# Substitutions at the interface between a minibinder and a cupin barrel

An asparagine on one of the target's β-strands distinguishes this site, offering a partner hydrogen bonds from both its backbone and its side chain. The target is a Cupin 2 conserved barrel domain-containing protein from Pseudomonadota, possibly represented here by a single domain.

Target sequence: MSAAPGPHRFDDVRVILAPNGTATTKAITPNFYAELDGEFNNFEGHILVMAHSFSEDWGMWEMHPMGDEIVVLQEGDVDFVLWRDGAEAVLNIQEPGSYVVVPQGVWHTARPHKKTSMIFFTPGQGTRNEATPG

Starting minibinder, 89 residues: MEDELTPEERRERRKEEAKTAKKIVKELVRELREEGHDATEEDIRKLGRVVEPILGPDGKISARYYTFHFRVRVNGEWRPVPVSFLRVL

Here is the predicted structure of the unmutated complex.
């Protein structure tokens, strides 16, 4: 079913896009991530749309095996770091509205230079988090 | 990987990158003025930079390929101006 139009804030309500483009709003709860697989067919072909603010290095690497991720800068100054060819490629983003595309299967992390807020379009099926890339 | 930078090394690299960006901005303004434009640093916007490592045969970083991304305002219109170079280690 289509989501209620809003207005909404990402601080309270996130969006899940189905493979057919249908948007569902889902309130943030303590069990938010644990609920996604059961509610959205193991998140097959789905995109999670959310915002995240951070001031410290993520410290962990992330990889999305089932699609490309789009990350849009709302404010801040951040090094978005991709693990490619056995080394770190740095994509520094400083202008609000700029975005990066993280290719499927590429380990990545973020290292801000100041408080940074970004909007993520994440293909969450099978996402992994590790202390080291690869 | 032995080529990963410590927090202190990352800070030092960022300082050098900032110096490089300032140098490029001054050069861009100078070039615009030589072309007859009434340009200042306010006509240069920094989008960011891309730093890609190049590995040598031993698996260590032998060079870094830099692209500094600017937008430059000329006659009221912004246009992208990437500035790229290789830095051999």
């Amino acid at each position: 079913m289509s989501a209620a139009p809003g207005p909404h804030r990402f601080d309270d309500v996130r969006v899940i896009l189905a493979p057919n483009g249908t948007a569902t709003t889902k309130a943030i709860t303590p069990n938010f991530y644990a609920e996604l697989d059961g509610e959205f067919n193991n998140f097959e072909g789905h995109i999670l749309v959310m915002a995240h603010s951070f001031s410290e290095d993520w410290g962990m690497w992330e990889m999305h095996p089932m699609g490309d991720e789009i990350v849009v800068l709302q404010e801040g100054d951040v090094d978005f770091v991709l693990w490619r060819d056995g080394a770190e490629a740095v994509l520094n983003i400083q202008e609000p509205g700029s975005y990066v595309v993280v290719p499927q299967g590429v380990w990545h992390t973020a290292r801000p230079h100041k408080k940074t807020s970004m909007i993520f379009f994440t293909p969450g099926q099978g996402t992994r988090n590790e202390a080291t890339p690869g | 990987m032995e080529d990963e930078l410590t927090p202190e090394e990352r800070r030092e690299r960022r300082k050098e990158e900032a110096k490089t960006a300032k140098k490029i901005v001054k050069e861009l303004v100078r070039e615009l003025r030589e072309e007859g434009h009434d340009a200042t640093e306010e006509d240069i916007r920094k989008l960011g930079r891309v730093v890609e490592p190049i590995l040598g045969p031993d698996g260590k970083i032998s060079a870094r390929y830099y692209t500094f991304h600017f937008r430059v305002r000329v006659n009221g219109e912004w246009r992208p101006v990437p500035v790229s170079f290789l830095r051999v280690l």

All structures and binding effects described here are model predictions, not experimental findings.

In the starting design, the binder's first strand runs alongside the target, with L47, R49 and V51 making backbone hydrogen bonds to target Q94, N92 and V90, respectively. The binder's first helix and N-terminal loop lie near neighbouring parts of the site. Each trial modifies the best design so far.

## 1. R49V

Binder R49, on the first strand, forms a salt bridge with target D79 and engages N92 through packing and through side-chain and backbone hydrogen bonds. The takeaway for R49V is that predicted binding holds about steady, so the starting design stays.

Valine keeps only the backbone bond to N92, while binder E4 newly rests against target R111. The arginine's side-chain contacts may add little, or valine's preference for strands may offset their loss.

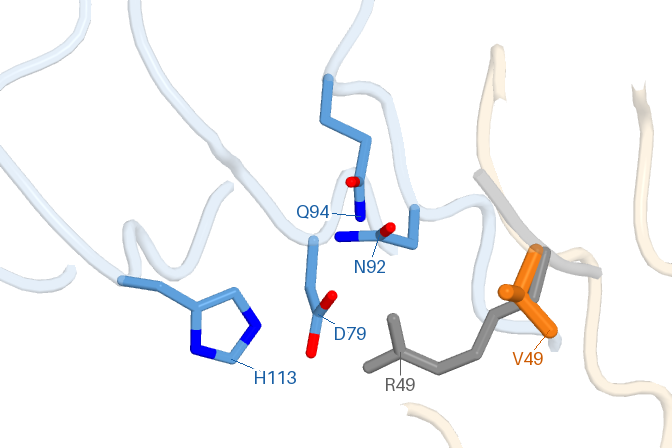
R49V near target D79 and N92, with the old side chain in gray, the new one in orange and target residues in blue. Throughout, dashed lines are the polar contacts of just the one model drawn; the text follows the consensus of the predictions, so the two can differ.

## 2. E4R+K46L

Binder E4, in the N-terminal loop, sits near the similarly negative target E88, and K46, on the first strand, only grazes target Q94 and E95. With E4R+K46L, the binder is predicted to outperform the starting design by a wide margin. Both substitutions are carried forward.

R4 lies against E88 and forms a salt bridge with it, and L46 packs against Q94. Turning repulsion into attraction is a plausible source of the gain, but the share due to each substitution is not isolated.

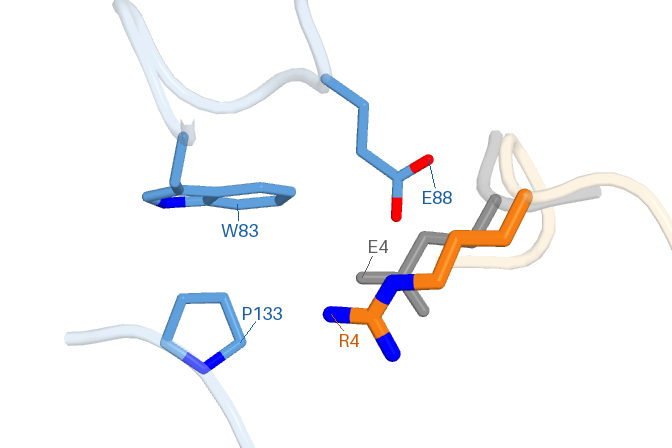
E4R with target W83, E88 and P133.

## 3. R49V on the new background

Binder R49 still pairs with target D79 and bonds to N92 when valine is tried again. Once R49V is made, binding is expected to stay roughly level with the best design so far, and it is not adopted.

Only the backbone bond to N92 remains, which again suggests that the main chain does the essential work here.

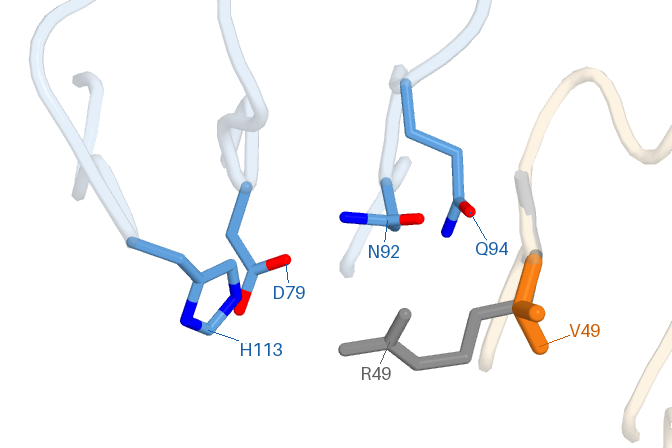
R49V with target D79, N92, Q94 and H113.

## 4. D3N

Binder D3, in the N-terminal loop, has no lasting contact with the target. In the D3N variant, predicted recognition of the target improves over the best design so far, and the substitution is kept.

N3 hydrogen-bonds to the backbone of target G86 and rests on A87, while binder R4 comes near the like-charged target R111. An amide can donate a hydrogen bond where a carboxylate cannot, and removing a negative charge probably eases the approach to this acidic stretch.

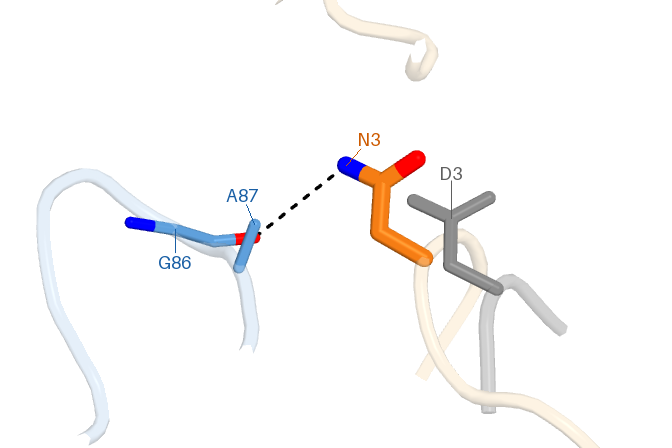
D3N beside target G86 and A87.

## 5. G48Y

Binder G48, on the first strand, makes only glancing contact with target N92, I93 and Q94. For G48Y, computed binding is far weaker than that of the best design so far, so glycine stays.

Tyrosine packs against I93, but binder R4 loses its packing and salt bridge with target E88, leaves R111 and meets P133. Binder E17 also nears the like-charged target D79. The ring may be accommodated only by shifting the binder at the expense of other contacts.

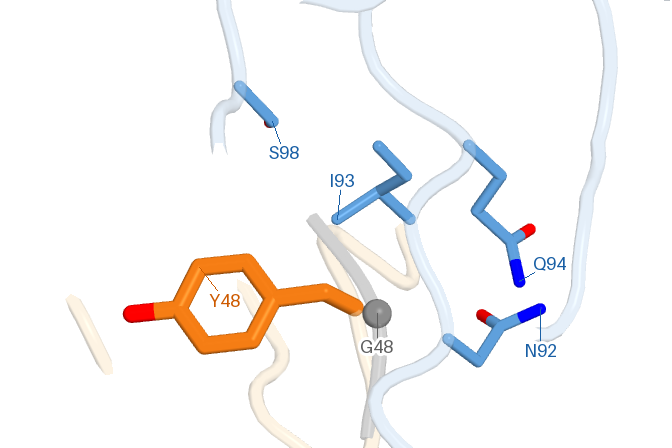
G48Y among target N92, I93, Q94 and S98.

## 6. R10F

Binder R10, on the first helix, forms a salt bridge with target D57 and lies against R111 despite their shared charge. The takeaway for R10F is that modelled binding changes little, and arginine is retained.

Phenylalanine contacts target D79, V90 and R111. New packing and relief from repulsion appear to balance the lost salt bridge.

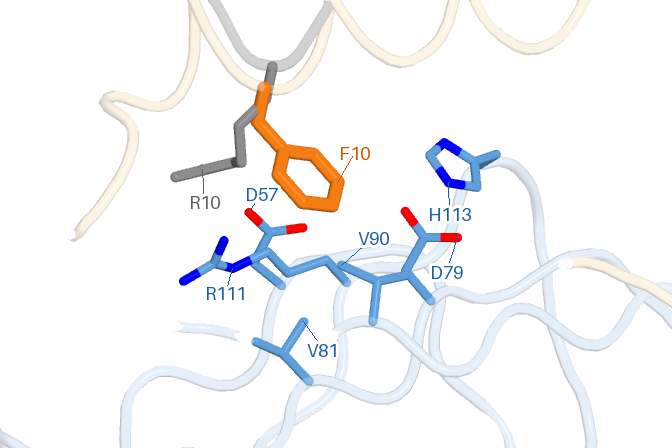
R10F with target D57, D79, V90 and R111.

## 7. R14N

Binder R14, a helical turn further along, hydrogen-bonds to target H113 and packs against it. With R14N, the binder is predicted to perform much like the best design so far, which remains unchanged.

The shorter asparagine scarcely reaches target D79 and H113, while binder R45 gains packing against target E95. The H113 contact therefore seems dispensable or easily compensated.

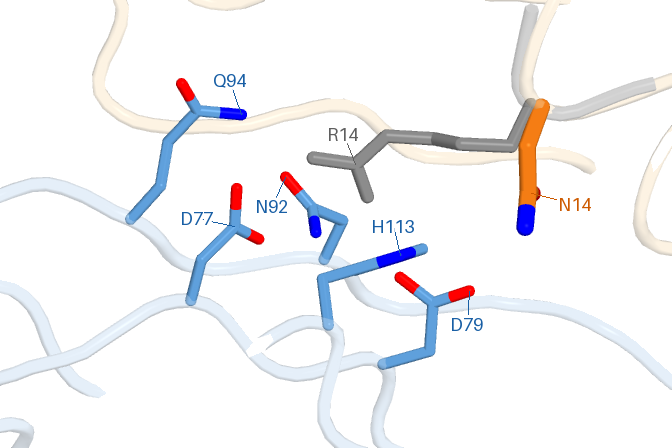
R14N near target D77, D79 and H113.

## 8. R45Q

Binder R45, on the first strand, makes a salt bridge with target E95. Once R45Q is introduced, binding is expected to stay about level with the best design so far, and the substitution is set aside.

Glutamine hydrogen-bonds to E95 and lies against it, so a neutral polar partner apparently serves this glutamate about as well as a charged one.

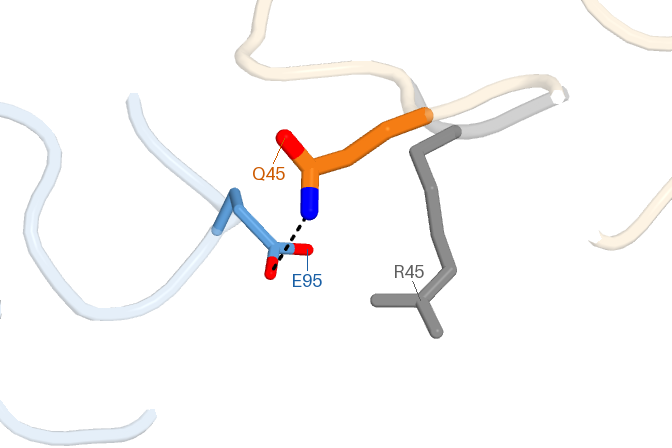
R45Q beside target E95.

## 9. G48L

An aliphatic side chain now replaces binder G48, which lightly brushes target N92, I93 and Q94. In the G48L variant, predicted recognition is far poorer than in the best design so far, and leucine is rejected.

L48 contacts I93, but the salt bridge from binder R4 to target E88 disappears, as does the packing of binder L46 against Q94. As with tyrosine, added bulk seems to disturb how the binder sits.

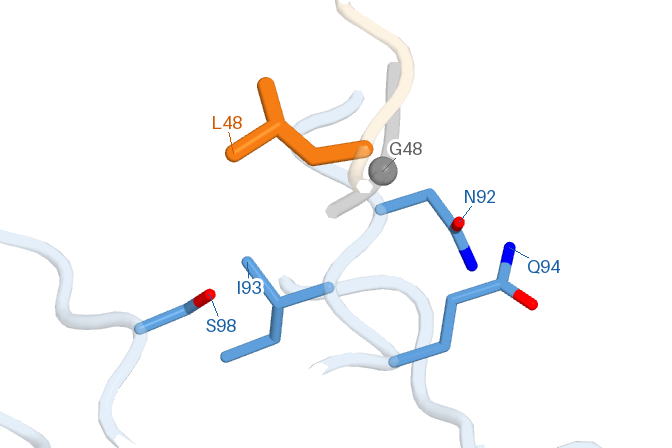
G48L with target N92, I93, Q94 and S98.

## 10. R4I+R10Y+L47Y+P53R

Binder R4 and R10 form salt bridges with target E88 and D57, respectively. On the first strand, L47 bonds to the backbone of target Q94 and E95, and P53 covers target A87, E88 and A89. For R4I+R10Y+L47Y+P53R, computed binding is much weaker than that of the best design so far, and none is kept.

I4 has no stable contact, Y10 hydrogen-bonds to target D79, and Y47 loses the backbone bond to E95. R53 forms a salt bridge with E88 but gives up A89, and binder V51 no longer packs against target V90. A new partner for E88 apparently cannot offset these losses, although no single substitution can be blamed.

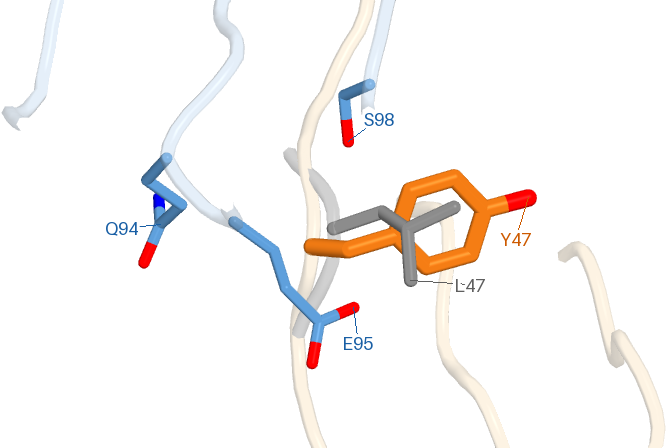
L47Y with target Q94, E95 and S98.

## 11. G48W

Tryptophan takes the place of binder G48, which only skims target N92, I93 and Q94. The takeaway for G48W is that predicted binding deteriorates, so glycine remains.

W48 packs against I93, while binder R4 loses its hold on target E88 and binder R14 its hydrogen bond to target H113. Tyrosine, leucine and tryptophan all reach I93 and all cost the E88 salt bridge, suggesting a shared steric problem. The contacts do not explain why the largest is the least harmful.

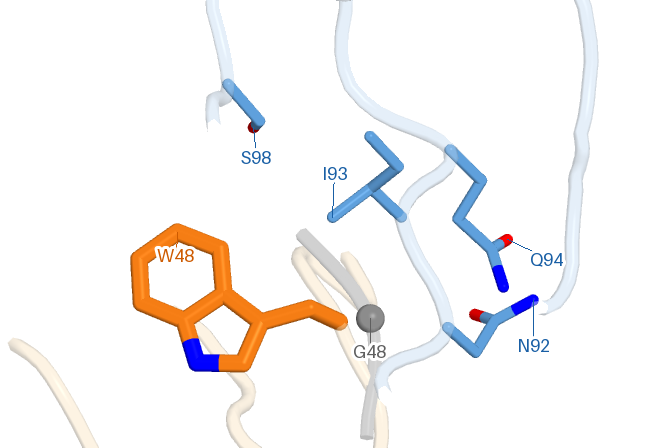
G48W among target N92, I93, Q94 and S98.

## 12. R10Q+L47Q+G48T+R49Y

Binder R10 pairs with target D57, while L47 and R49, flanking the lightly engaged G48, hold the backbone of target Q94, E95 and N92. With R10Q+L47Q+G48T+R49Y, the binder is predicted to underperform the best design so far severely, and the set is discarded.

The binder adopts a different pose. Q10 hardly reaches the target, Q47 has no persistent contact, and T48 and Y49 both bond to the backbone of target V90. The strand pairing appears to have slipped. Loss of glycine may contribute, but its effect is not separated here.

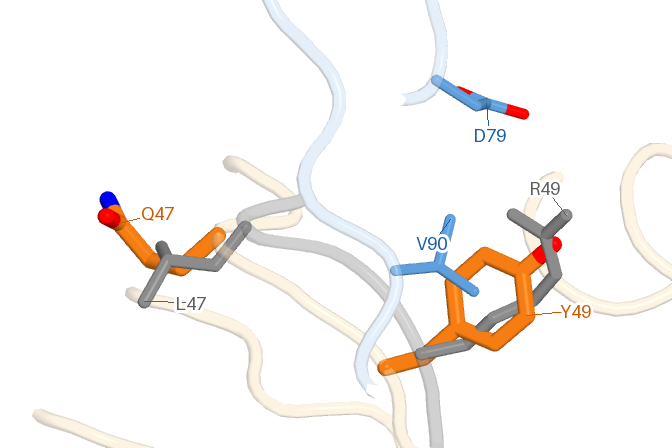
R49Y and L47Q near target D79 and V90, with the old binder superposed on the new pose.

## 13. R10Q+G48P+R49H+L55F

Binder R10 and R49 form salt bridges with target D57 and D79. G48 grazes the target around I93, and L55, further along the strand, grazes D85 and A87. Once R10Q+G48P+R49H+L55F is made, binding is expected to fall far below the best design so far, which stands.

The variant cannot be placed reliably on the target, so its contacts are unknown. Proline lacks an amide hydrogen and often distorts strands, making it a reasonable but unproven cause.

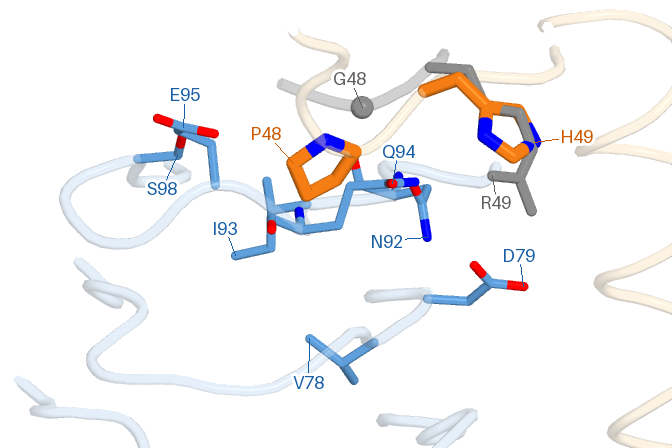
R49H and G48P near target D79, N92, I93 and Q94, with the variant superposed on the earlier design's pose.

## 14. L46F+V50D

On the binder's first strand, L46 rests against target Q94 and V50 against target L91. In the L46F+V50D variant, predicted recognition is much poorer than in the best design so far, and neither substitution is retained.

No dependable arrangement of the complex emerges. Aspartate suits strands poorly and would bring a charge next to the hydrophobic L91, although the larger ring at position 46 could also interfere.

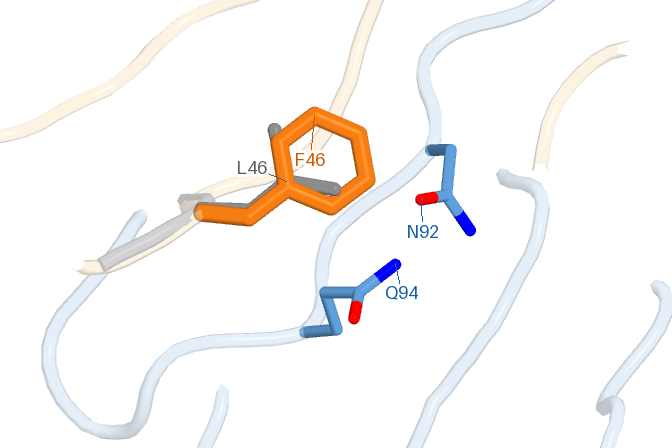
L46F with target N92 and Q94.

## 15. R49T

Threonine replaces binder R49, the strand residue that engages target D79 and N92. For R49T, computed binding is about on par with the best design so far, and it is not carried forward.

T49 preserves only the backbone bond to N92, and binder V51 loses its packing against target V90. Like valine, threonine is β-branched and probably supports the strand well enough without the salt bridge.

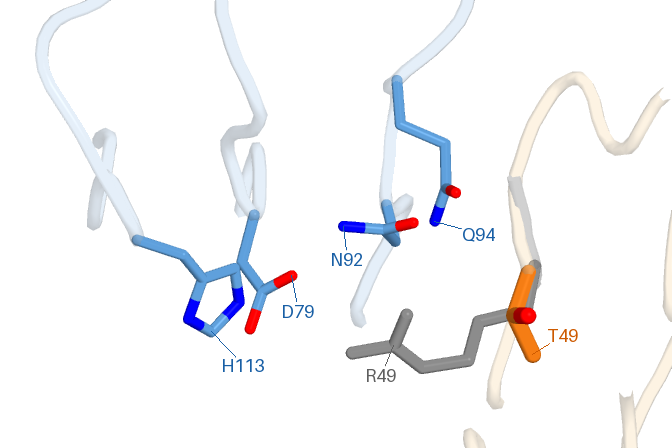
R49T with target D79, N92, Q94 and H113.

## 16. E17T+R49V+L55K+I61V

Binder E17, on the first helix, and I61, in a loop, make no lasting target contact. R49 engages target D79 and N92, and L55 just brushes target D85 and A87. The takeaway for E17T+R49V+L55K+I61V is that predicted binding improves, and the whole set is adopted.

K55 lies against D85 and hydrogen-bonds to its backbone, V49 holds N92 through its main chain, V61 grazes A87, and T17 stays out of contact. Binder R14 loses its hydrogen bond to target H113, and V51 its packing against target V90. Adding lysine and removing glutamate may suit this acidic surface. R49V alone changed little on earlier backgrounds, but the gain cannot be assigned to any one substitution.

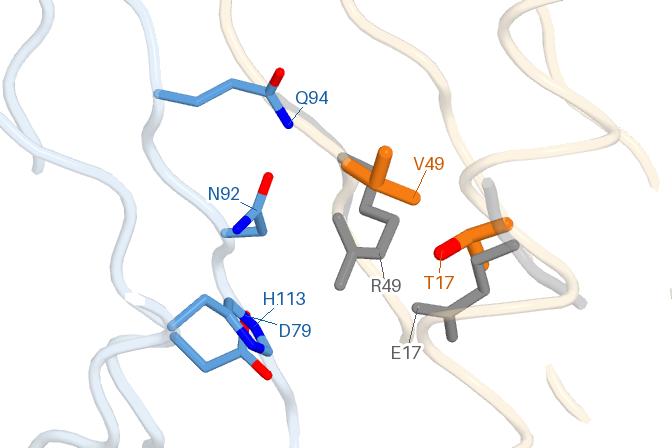
R49V and E17T near target D79, N92, Q94 and H113.

## 17. R13I

Binder R13, on the first helix, has only marginal contact with target V90. With R13I, the binder is predicted to outperform the best design so far, and isoleucine is kept.

I13 itself makes no stable target contact. Instead, binder R4 gains packing against target W61, while binder L5 rests on target E88 and bonds to it through its own backbone. The effect is probably indirect, with removal of a long, charged side chain letting the N-terminal loop settle closer.

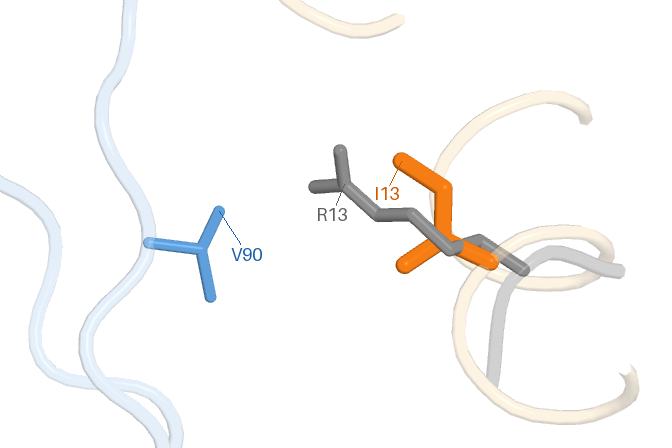
R13I near target V90.

## What the target asks of a binder

The best design overall comes from trial 17 and carries D3N+E4R+R13I+E17T+K46L+R49V+L55K+I61V. It is predicted to bind far better than the starting design, and its interface is modelled with confidence.

Final sequence: MENRLTPEERREIRKETAKTAKKIVKELVRELREEGHDATEEDIRLLGVVVEPIKGPDGKVSARYYTFHFRVRVNGEWRPVPVSFLRVL

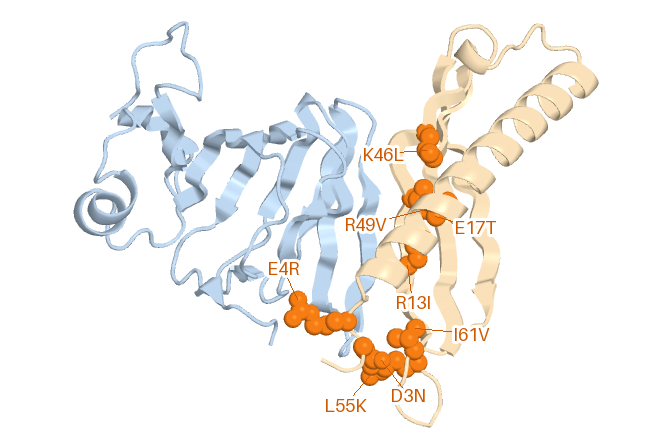
The final complex, with the target in pale blue, the binder in pale orange and side chains that differ from the start as orange spheres.

The predictions favor an undistorted binder strand whose backbone at positions 47, 49 and 51 pairs with target E95, Q94, N92 and V90. Modest nonpolar side chains accompany it, with L46 against target Q94, V50 against L91, and P53 over A87 to A89. Position 48 does best as glycine, whereas position 49 accepts arginine, valine or threonine.

Around this strand, the favored designs complement the target's acidic stretch from D85 to E88. They place a neutral hydrogen-bond donor at binder position 3, an arginine at 4 that pairs with E88 and lies against W61 and W83, and a lysine at 55 beside D85, although the last two were gained only alongside other substitutions. Isoleucine is preferred to arginine at position 13. Binder R10, R14 and R45 finish in salt bridges with target D57, D77 and E95, yet each was replaced singly in an earlier design with little predicted effect.

The predictions argue most clearly against bulk at binder position 48. They also disfavor combinations that put proline at 48 or aspartate at 50, or that remove R4 while altering the residues along the paired strand.